# Changing a nanobody against an outer membrane beta-barrel protein

The target was an outer membrane beta-barrel protein from Alcanivoracaceae.

Target sequence: MNKKTLISLLALGLTGPAWATEGHSQMGGFFGLKAGQMMVDAVDDGIGMDFDDSTNIGFYTGYVGESGLGFEIEYTQPTSKAGTGVPSVDYELTTIAAYGTFRSDGNVYLKGKAGLLREEVKVSGPGGSFSDRDSGLSVGAGLGFMLGRSRLEVEFTIIESDVNYLSVGFIF

Starting nanobody, numbered sequentially rather than by an antibody scheme: QVQLVESGGGLVQPRGSLRLSCAASGFTLKDYFMSWYRQAPGKEREMVSTIASNDGSTNYSDSVKGRFTISRDNAKNTVYLHMNSLKPEDTAVYYCNAFKLGYNPWGQGTQVTVSS

Structure prediction before any mutation:
């Protein structure tokens, strides 16, 4: 499985009048909640590949430094089981990740992230359930919006080569 | 092209044994969660047995626990279902399934008939 790394092509920072003052408007520790859809991009080889999207909610917390560079830890869990294309067989996708991040400055800003993600897939059916686990590189990008002391972030994250997460995060 | 091909089905007497095989081509079977399912006439498809991709742990439905054994031979890229102490209730089409997030191929099935 090959991973393509060219998602972080451009993070153009909007450097407002304060770019020379050492402070980044998002600077500091933060805690946020996020929700979104895990979108599974199934390989079409003519055998039923009808994975449902999974609605995942979670939190993320981290730190933004003076330069806009930072880090964050993210955890997501599904709100319900999602279908696999097999009758009566469902899946639940849980993720935990650690990312290095960049956020440009400004009331509207760009966000980029790259790091390591661990996923756990629980499969449930009439004969029982079990879990499978995998880890790998994950990258994402998005837009952020300052709302006074809070922030809203819309992100697209490649969880793995076949799974993407489109999310909205709210940072208090 | 990814393919799963089941074989080994047939007609068997009660309390008999069969071994089903599921050969994978176009992908490496060890990287997938592998399962056997069955569908009896007029019933929904149900999971019979599973074997995990990561540690090879196995699971069985209550109706087959203690009688069926799933195993995997990574060198032959094949998963097996060893069925012992067969009952008429085990009569069904047996399907092999591979699961990885983003990919969930099925085999075409093999018929198992346990005479009454």
């Amino acid at each position: 499985m090959n991973k393509k790394t060219l998602i972080s092509l451009l993070a153009l920072g909007l450097t407002g009048p304060a770019w020379a003052t050492e402070g980044h408007s998002q600077m500091g520790g933060f805690f946020g909640l996020k929700a979104g859809q895990m979108m599974v991009d199934a390989v079409d080889d003519g055998i039923g590949m009808d994975f449902d999207d999974s609605t995942n909610i979670g939190f993320y917390t981290g730190y933004v430094g003076e330069s806009g560079l930072g880090f964050e830890i993210e955890y997501t869990q599904p709100t319900s089981k999602a279908g696999t294309g097999v009758p009566s067989v469902d899946y639940e996708l849980t993720t935990i990740a650690a990312y290095g991040t960049f956020r440009s400055d400004g009331n509207v800003y760009l966000k980029g992230k790259a790091g390591l993600l661990r996923e756990e897939v629980k499969v449930s059916g009439p004969g029982g359930s079990f879990s499978d686990r995998d880890s790998g590189l994950s990258v994402g990008a998005g837009l952020g919006f300052m709302l006074g002391r809070s922030r809203l972030e819309v992100e697209f994250t490649i969880i793995e080569s076949d799974v993407n997460y489109l999310s909205v995060g709210f940072i208090f | 092209q990814v393919q799963l091909v089941e074989s080994g089905g047939g007609l068997v007497q009660p309390r008999g044994s069969l071994r089903l095989s599921c050969a994978a081509s176009g992908f490496t079977l060890k990287d997938y969660f592998m399962s056997w399912y069955r569908q009896a006439p007029g019933k929904e498809r149900e999971m019979v047995s599973t074997i995990a991709s990561n540690d090879g742990s196995t699971n069985y439905s209550d109706s087959v626990k203690g009688r069926f054994t799933i195993s995997r031979d990574n060198a032959k890229n094949t998963v097996y279902l060893h069925m012992n102490s067969l009952k008429p209730e085990d009569t069904a089409v047996y399907y092999c399934n591979a699961f990885k997030l983003g990919y969930n191929p099925w085999g075409q099935g093999t018929q198992v008939t346990v005479s009454s």

All structures and outcomes here came from computed predictions, not from measurements.

## Variant 1

The first change was F to Y at position 99, in the binder's CDR3, where the phenylalanine lay against target residues F51, V121 and V123. If this change was made, the binder was predicted to bind worse, so the starting design stayed.

No reliable bound structure emerged. Tyrosine adds a hydroxyl to the ring, and burying it among hydrophobic side chains without a hydrogen-bonding partner was probably costly.

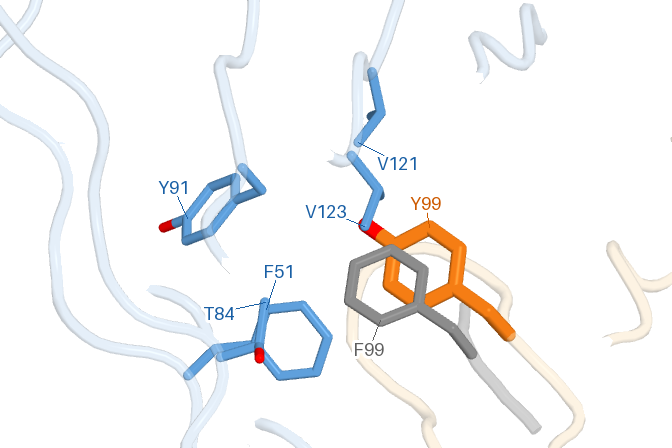
F to Y at position 99, with the old side chain gray, the new one orange, and target residues F51, T84, Y91, V121 and V123 blue. Here and below, any dashes link polar atoms that lie close in one sampled model; the text follows the consensus of the predictions, so the two can differ.

## Variant 2

This variant combined N to G at position 54, in CDR2, with F to Y at position 99. Binder N54 had hydrogen-bonded to target D132, and F99 had met target F51, V121 and V123. The pair was worth a look, because it impaired predicted binding. It was not kept.

The binder again could not be placed with confidence. Glycine has no side chain to hydrogen-bond with, but the tyrosine had already scored poorly alone, so the glycine's share was unknown.

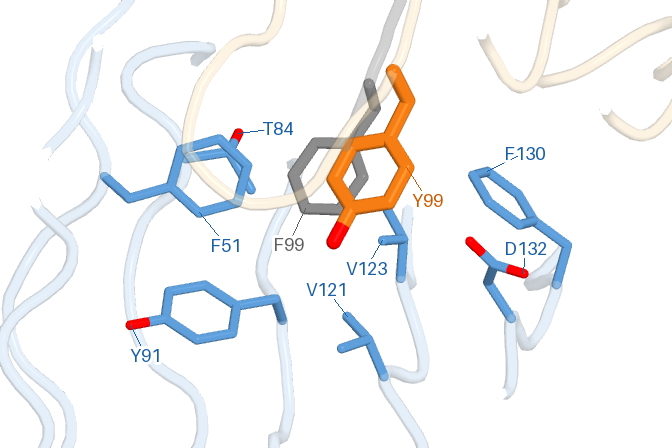
F to Y at position 99, with target residues including F51, V121, V123, F130 and D132.

## Variant 3

Next came T to F at position 50, in CDR2, and G to V at position 102, in CDR3. Binder T50 had touched target F130, while G102 had formed a hydrogen bond between its backbone and that of target V43. The pair could be thought of as a downgrade to predicted binding, and was dropped.

The model gave no trustworthy binding arrangement. Both changes added bulk, and either might have crowded the interface.

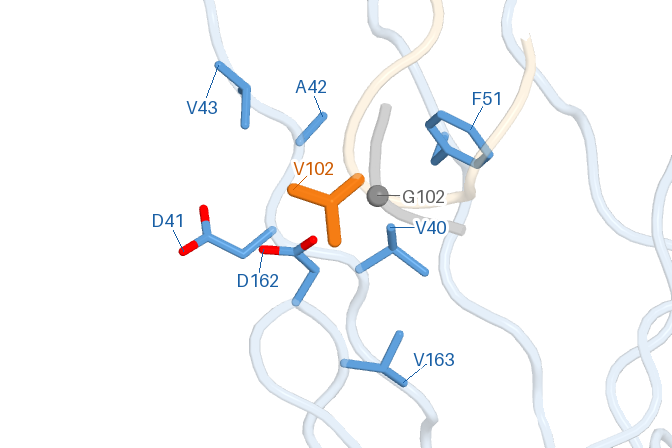
G to V at position 102, overlaid on the earlier design's pose, with target residues including V40, V43, F51 and D162.

## Variant 4

The change was T to S at position 50, trimming a methyl group from the residue beside target F130. With serine in place, predicted binding rose, and this became the best design so far.

S50 still touched target F130, and binder N59 now did too. Binder S53 gained a backbone hydrogen bond to target D132, and binder N54 bonded to the backbone of target R133, although binder M47 lost contact with target G127 and G128. The smaller side chain may have let CDR2 settle more closely against this strand.

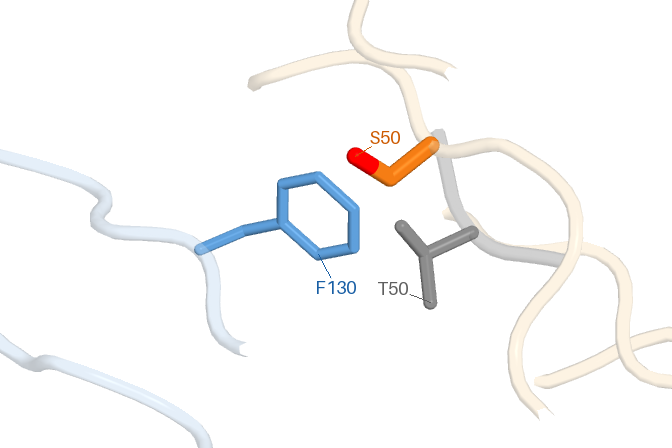
T to S at position 50, with target F130.

## Variant 5

This variant made G to S at position 102, where the glycine's backbone had bonded to target V43. If serine was put there, the binder was expected to bind worse than the best design so far, so glycine stayed.

S102 preserved the backbone bond, and also touched and hydrogen-bonded to target D162. These contacts did not explain the decline. Perhaps the loop needed a backbone shape that glycine adopts more easily.

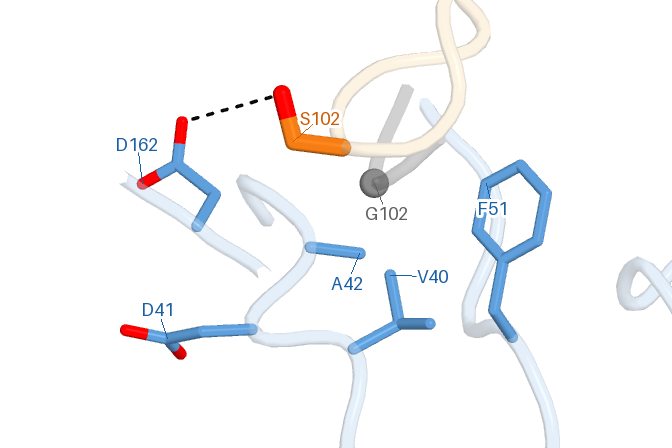
G to S at position 102, with target V40, D41, A42, F51 and D162.

## Variant 6

The change was F to Y at position 33, in CDR1, whose ring had rested against target F130 and D132. It was worth a look, because it weakened modelled binding. It was set aside.

There was no dependable structure to inspect. The hydroxyl may have made an already rigid side chain too long or too polar for the space.

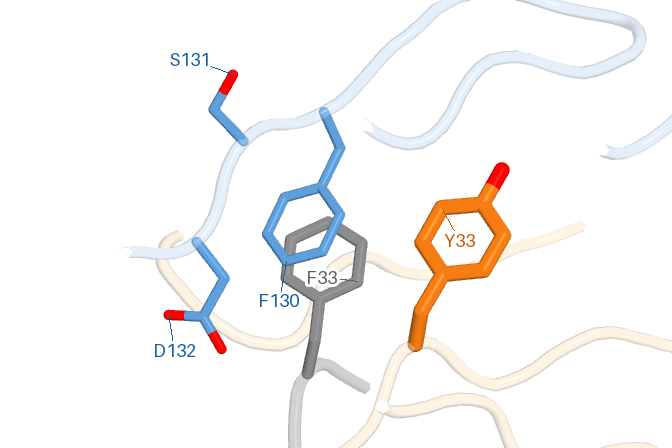
F to Y at position 33, with target F130, S131 and D132.

## Variant 7

Next was S to W at position 50, replacing the small residue next to target F130. This could be thought of as a downgrade to computed binding, and serine was retained.

W50 reached target G128 and F130, but the binder shifted. Binder M47 lost its backbone bond to target P126 and its contact with target F130, and binder F33 left target D132. New framework contacts with target V86, V89 and P126 apparently did not compensate. The large ring probably pushed the binder out of its closer fit.

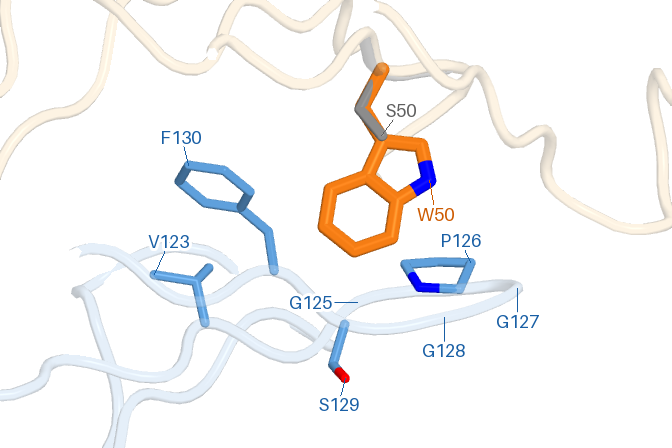
S to W at position 50, with the old binder overlaid on the new pose and target V123 and G125 through F130 drawn.

## Variant 8

The change was S to N at position 53, in CDR2. The serine had hydrogen-bonded to target D132 through both its backbone and its side chain. With asparagine in place, predicted binding fell, and the change was discarded.

The bound position was too uncertain to read contacts from. Asparagine can also donate hydrogen bonds, but its longer amide may not have fitted where a short hydroxyl did.

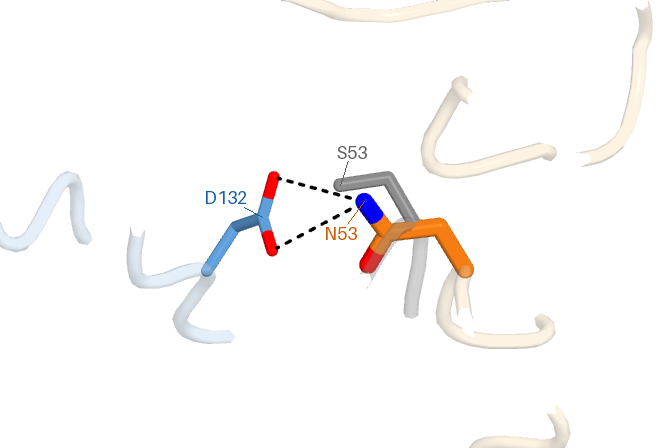
S to N at position 53, with target D132.

## Variant 9

This variant made N to F at position 104, in CDR3, where the asparagine had lain against target M49 and F51. If this change was made, the binder was predicted to bind better, and it became the best design so far.

F104 kept those neighbours and extended to target T84, V86 and V89. Elsewhere, binder V2 met target I47, binder F33 met target S131, and binder E44 met target P126. An aromatic ring probably covered this largely hydrophobic patch better than a small polar amide could.

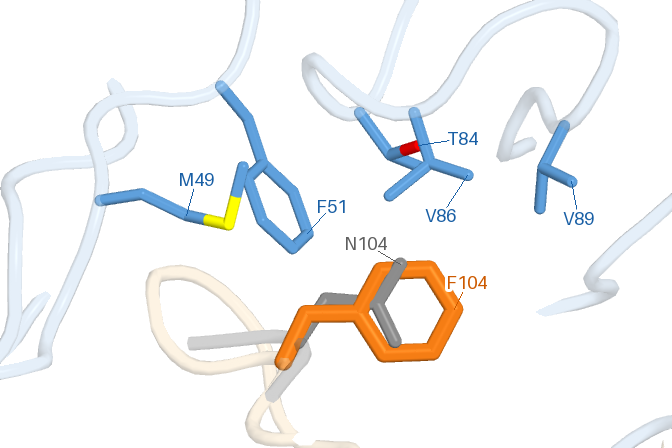
N to F at position 104, with target M49, F51, T84, V86 and V89.

## Variant 10

The change was Y to R at position 103, in CDR3. The tyrosine had touched target V43, D45, I47 and G48, and hydrogen-bonded to D45. The swap was worth a look, because it impaired predicted binding. This variant was not kept.

R103 formed a salt bridge with target D45 but gave up the ring's other contacts. Binder F33 also lost target V123 and S131, and binder E44 lost target P126. The charge pair apparently did not repay the lost packing.

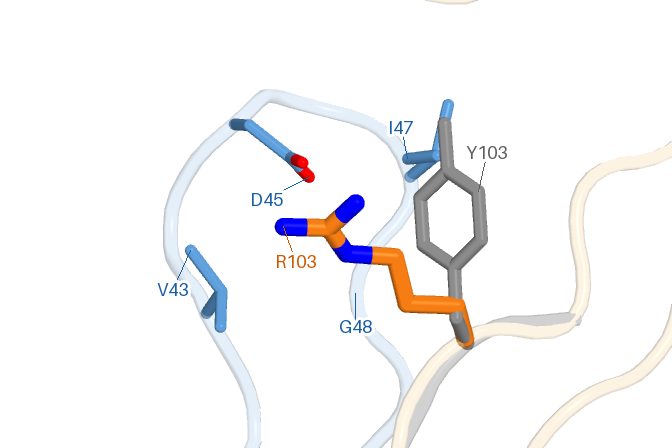
Y to R at position 103, with target V43, D45, I47 and G48.

## Variant 11

This variant paired F to M at position 33 with Y to R at position 103. Binder F33 had touched target V123, F130, S131 and D132, while Y103 had lain along target V43, D45, I47 and G48. The pair could be thought of as a large upgrade to predicted binding, and both changes entered the best design so far.

M33 kept the phenylalanine's partners, and R103 now touched target V43 and I47 while forming its salt bridge with D45. Binder S35 gained target F130 and binder M47 gained target G128, though binder G102 lost its bond to target V43.

Only the methionine distinguished this variant from variant 10, so it made the difference when arginine was present. Its flexibility may have let both loops seat well. Methionine was never tried alone, which left open whether the arginine helped.

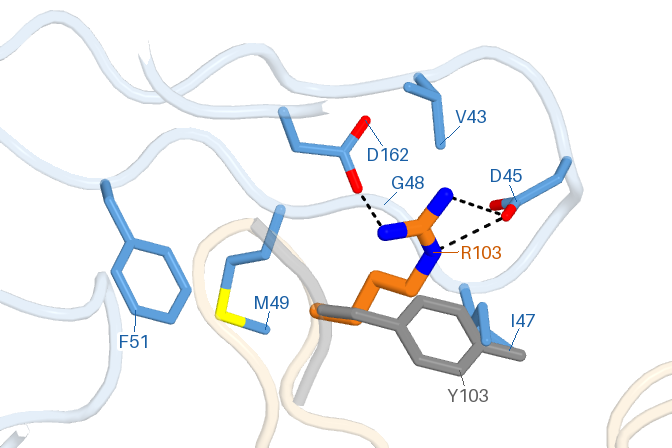
Y to R at position 103, with target residues including V43, D45, I47 and G48.

## Variant 12

Next came S to T at position 53, the residue hydrogen-bonded to target D132. With threonine in place, predicted binding stayed about level, and serine remained.

T53 made the same backbone and side-chain bonds to target D132. Unlike asparagine, threonine holds a hydroxyl at the same reach as serine, which probably explained the tolerance.

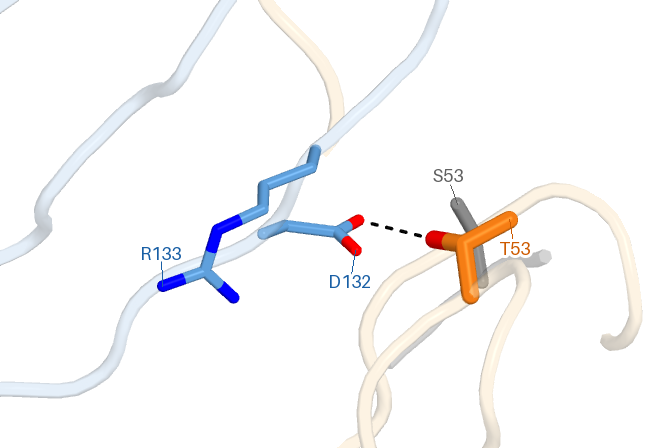
S to T at position 53, with target D132 and R133.

## Variant 13

The change was S to R at position 35, in CDR1, where the serine had touched target F130. If arginine was placed there, the binder was expected to bind far worse, so it was dropped.

R35 only grazed target V123. Binder M33 lost that same valine, and binder E44 and E46 lost target P126. A long, charged side chain probably had neither room nor an acidic partner on this hydrophobic surface.

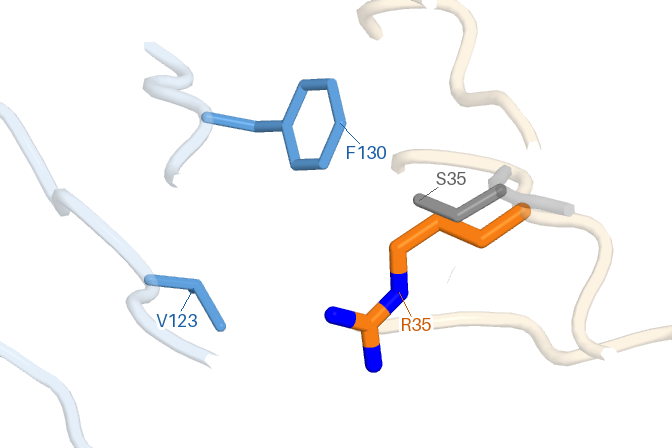
S to R at position 35, with target V123 and F130.

## Variant 14

This variant brought F to Y at position 99 into the best design so far, where the ring still met target F51, V121 and V123. It was worth a look, because it greatly impaired modelled binding. Phenylalanine stayed.

Y99 kept the same neighbours, but binder L101 lost target F51 and picked up the acidic target residues E119 and E160. Binder W106 gained target I47 as binder V2 lost it, and binder N54 lost a hydrogen bond to target D134. As in variant 1, the likely cause was a hydroxyl in a hydrophobic site.

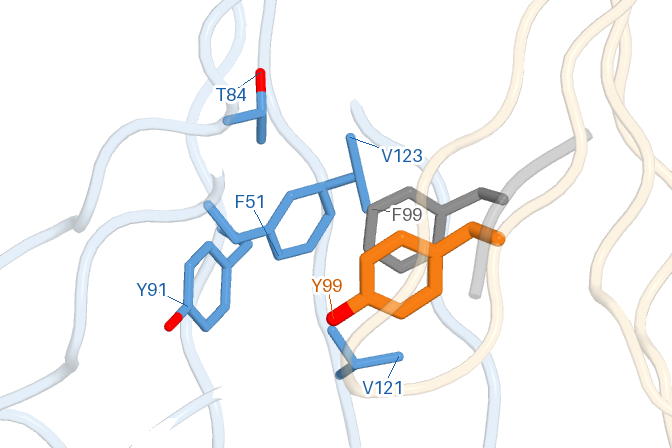
F to Y at position 99, with target F51, T84, Y91, V121 and V123.

## Variant 15

The change was G to I at position 102. By now the glycine's backbone was hydrogen-bonded to that of target M49. This could be thought of as a large downgrade to predicted binding, and glycine was kept.

I102 bonded to the backbone of target V43 instead, and touched target V43 and D162. Binder R103 lost target I47, and binder N54 lost its bond to target D134. As with serine, adding a side chain may have strained a loop that relied on glycine's freedom.

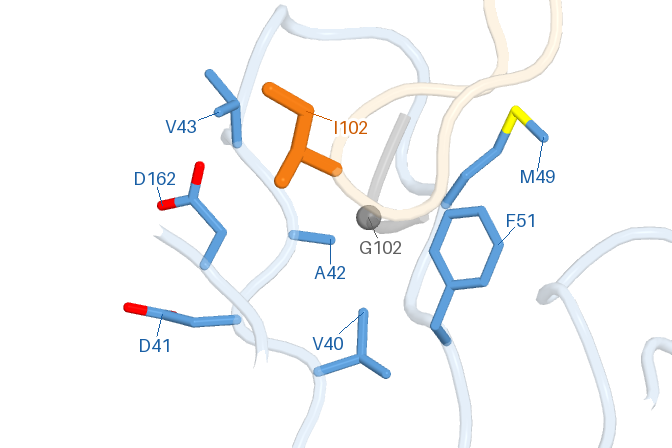
G to I at position 102, with target residues including V43, M49, F51 and D162.

## Variant 16

This variant combined S to R at position 50 with R to S at position 103. Binder S50 had touched target F130, while R103 had met target V43 and I47 and paired with D45. With both changes in place, computed binding fell sharply, and neither was kept.

R50 still touched target F130, but S103 retained only target V43. Binder G102 regained its bond to that valine, while binder S35 lost target F130, and binder E44 and E46 lost target P126. Crowding at position 50, the missing salt bridge, or both could have been responsible.

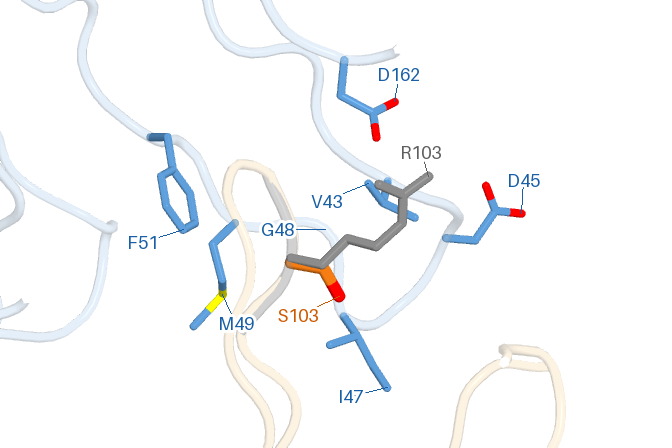
R to S at position 103, with target residues including V43, D45, I47 and G48.

## Variant 17

The changes were S to I at position 35 and S to M at position 50, replacing serines that both touched target F130. If both were made, the binder was predicted to bind worse, so the serines stayed.

I35 and M50 each still met target F130, but binder M47 lost target G128 and S129. Hydrophobic side chains usually suit an aromatic partner, yet the added bulk may have held the strand away. Neither change could be singled out.

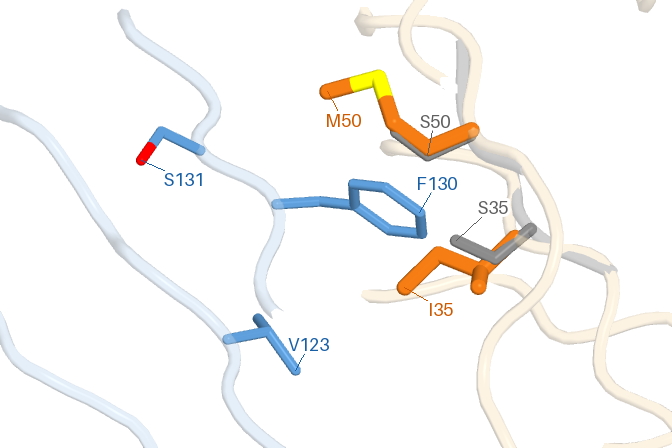
S to I at position 35 and S to M at position 50, with target V123, F130 and S131.

## The final design

Variant 11 was the best overall. It carried F to M at position 33, T to S at position 50, Y to R at position 103 and N to F at position 104. Its interface was modelled with confidence, and it was predicted to bind far better than the starting design.

Final sequence: QVQLVESGGGLVQPRGSLRLSCAASGFTLKDYMMSWYRQAPGKEREMVSSIASNDGSTNYSDSVKGRFTISRDNAKNTVYLHMNSLKPEDTAVYYCNAFKLGRFPWGQGTQVTVSS

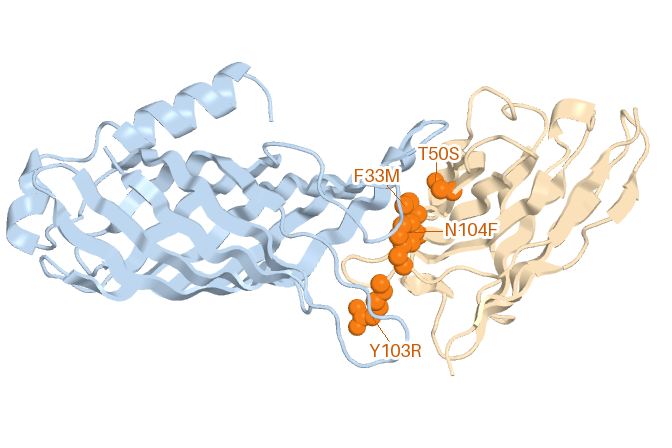
The whole final complex, with the target pale blue, the binder pale orange, and side chains that differ from the start as orange spheres.

## What the predictions favored

In CDR3, the predictions favored hydrophobic side chains: F99 against target F51, V121 and V123, and F104 across target M49, F51, T84, V86 and V89. Binder L101, never varied, filled a neighbouring patch that included target Y91, L93 and V163. Position 102 did best as glycine. R103 paired with target D45, but was favored only alongside M33.

Around target F130, they favored flexible methionine at binder position 33 and small serines at positions 35 and 50, with framework M47 lying along target V123 through F130. Position 53 suited a short hydroxyl, from serine or threonine, to bond with target D132.

The predictions argued against tyrosine at binder positions 33 and 99, asparagine at 53, added bulk at 35 and 50, and every side chain tried at 102. An extra hydrogen bond or salt bridge did not by itself ensure better predicted binding, and the surrounding fit seemed to matter more.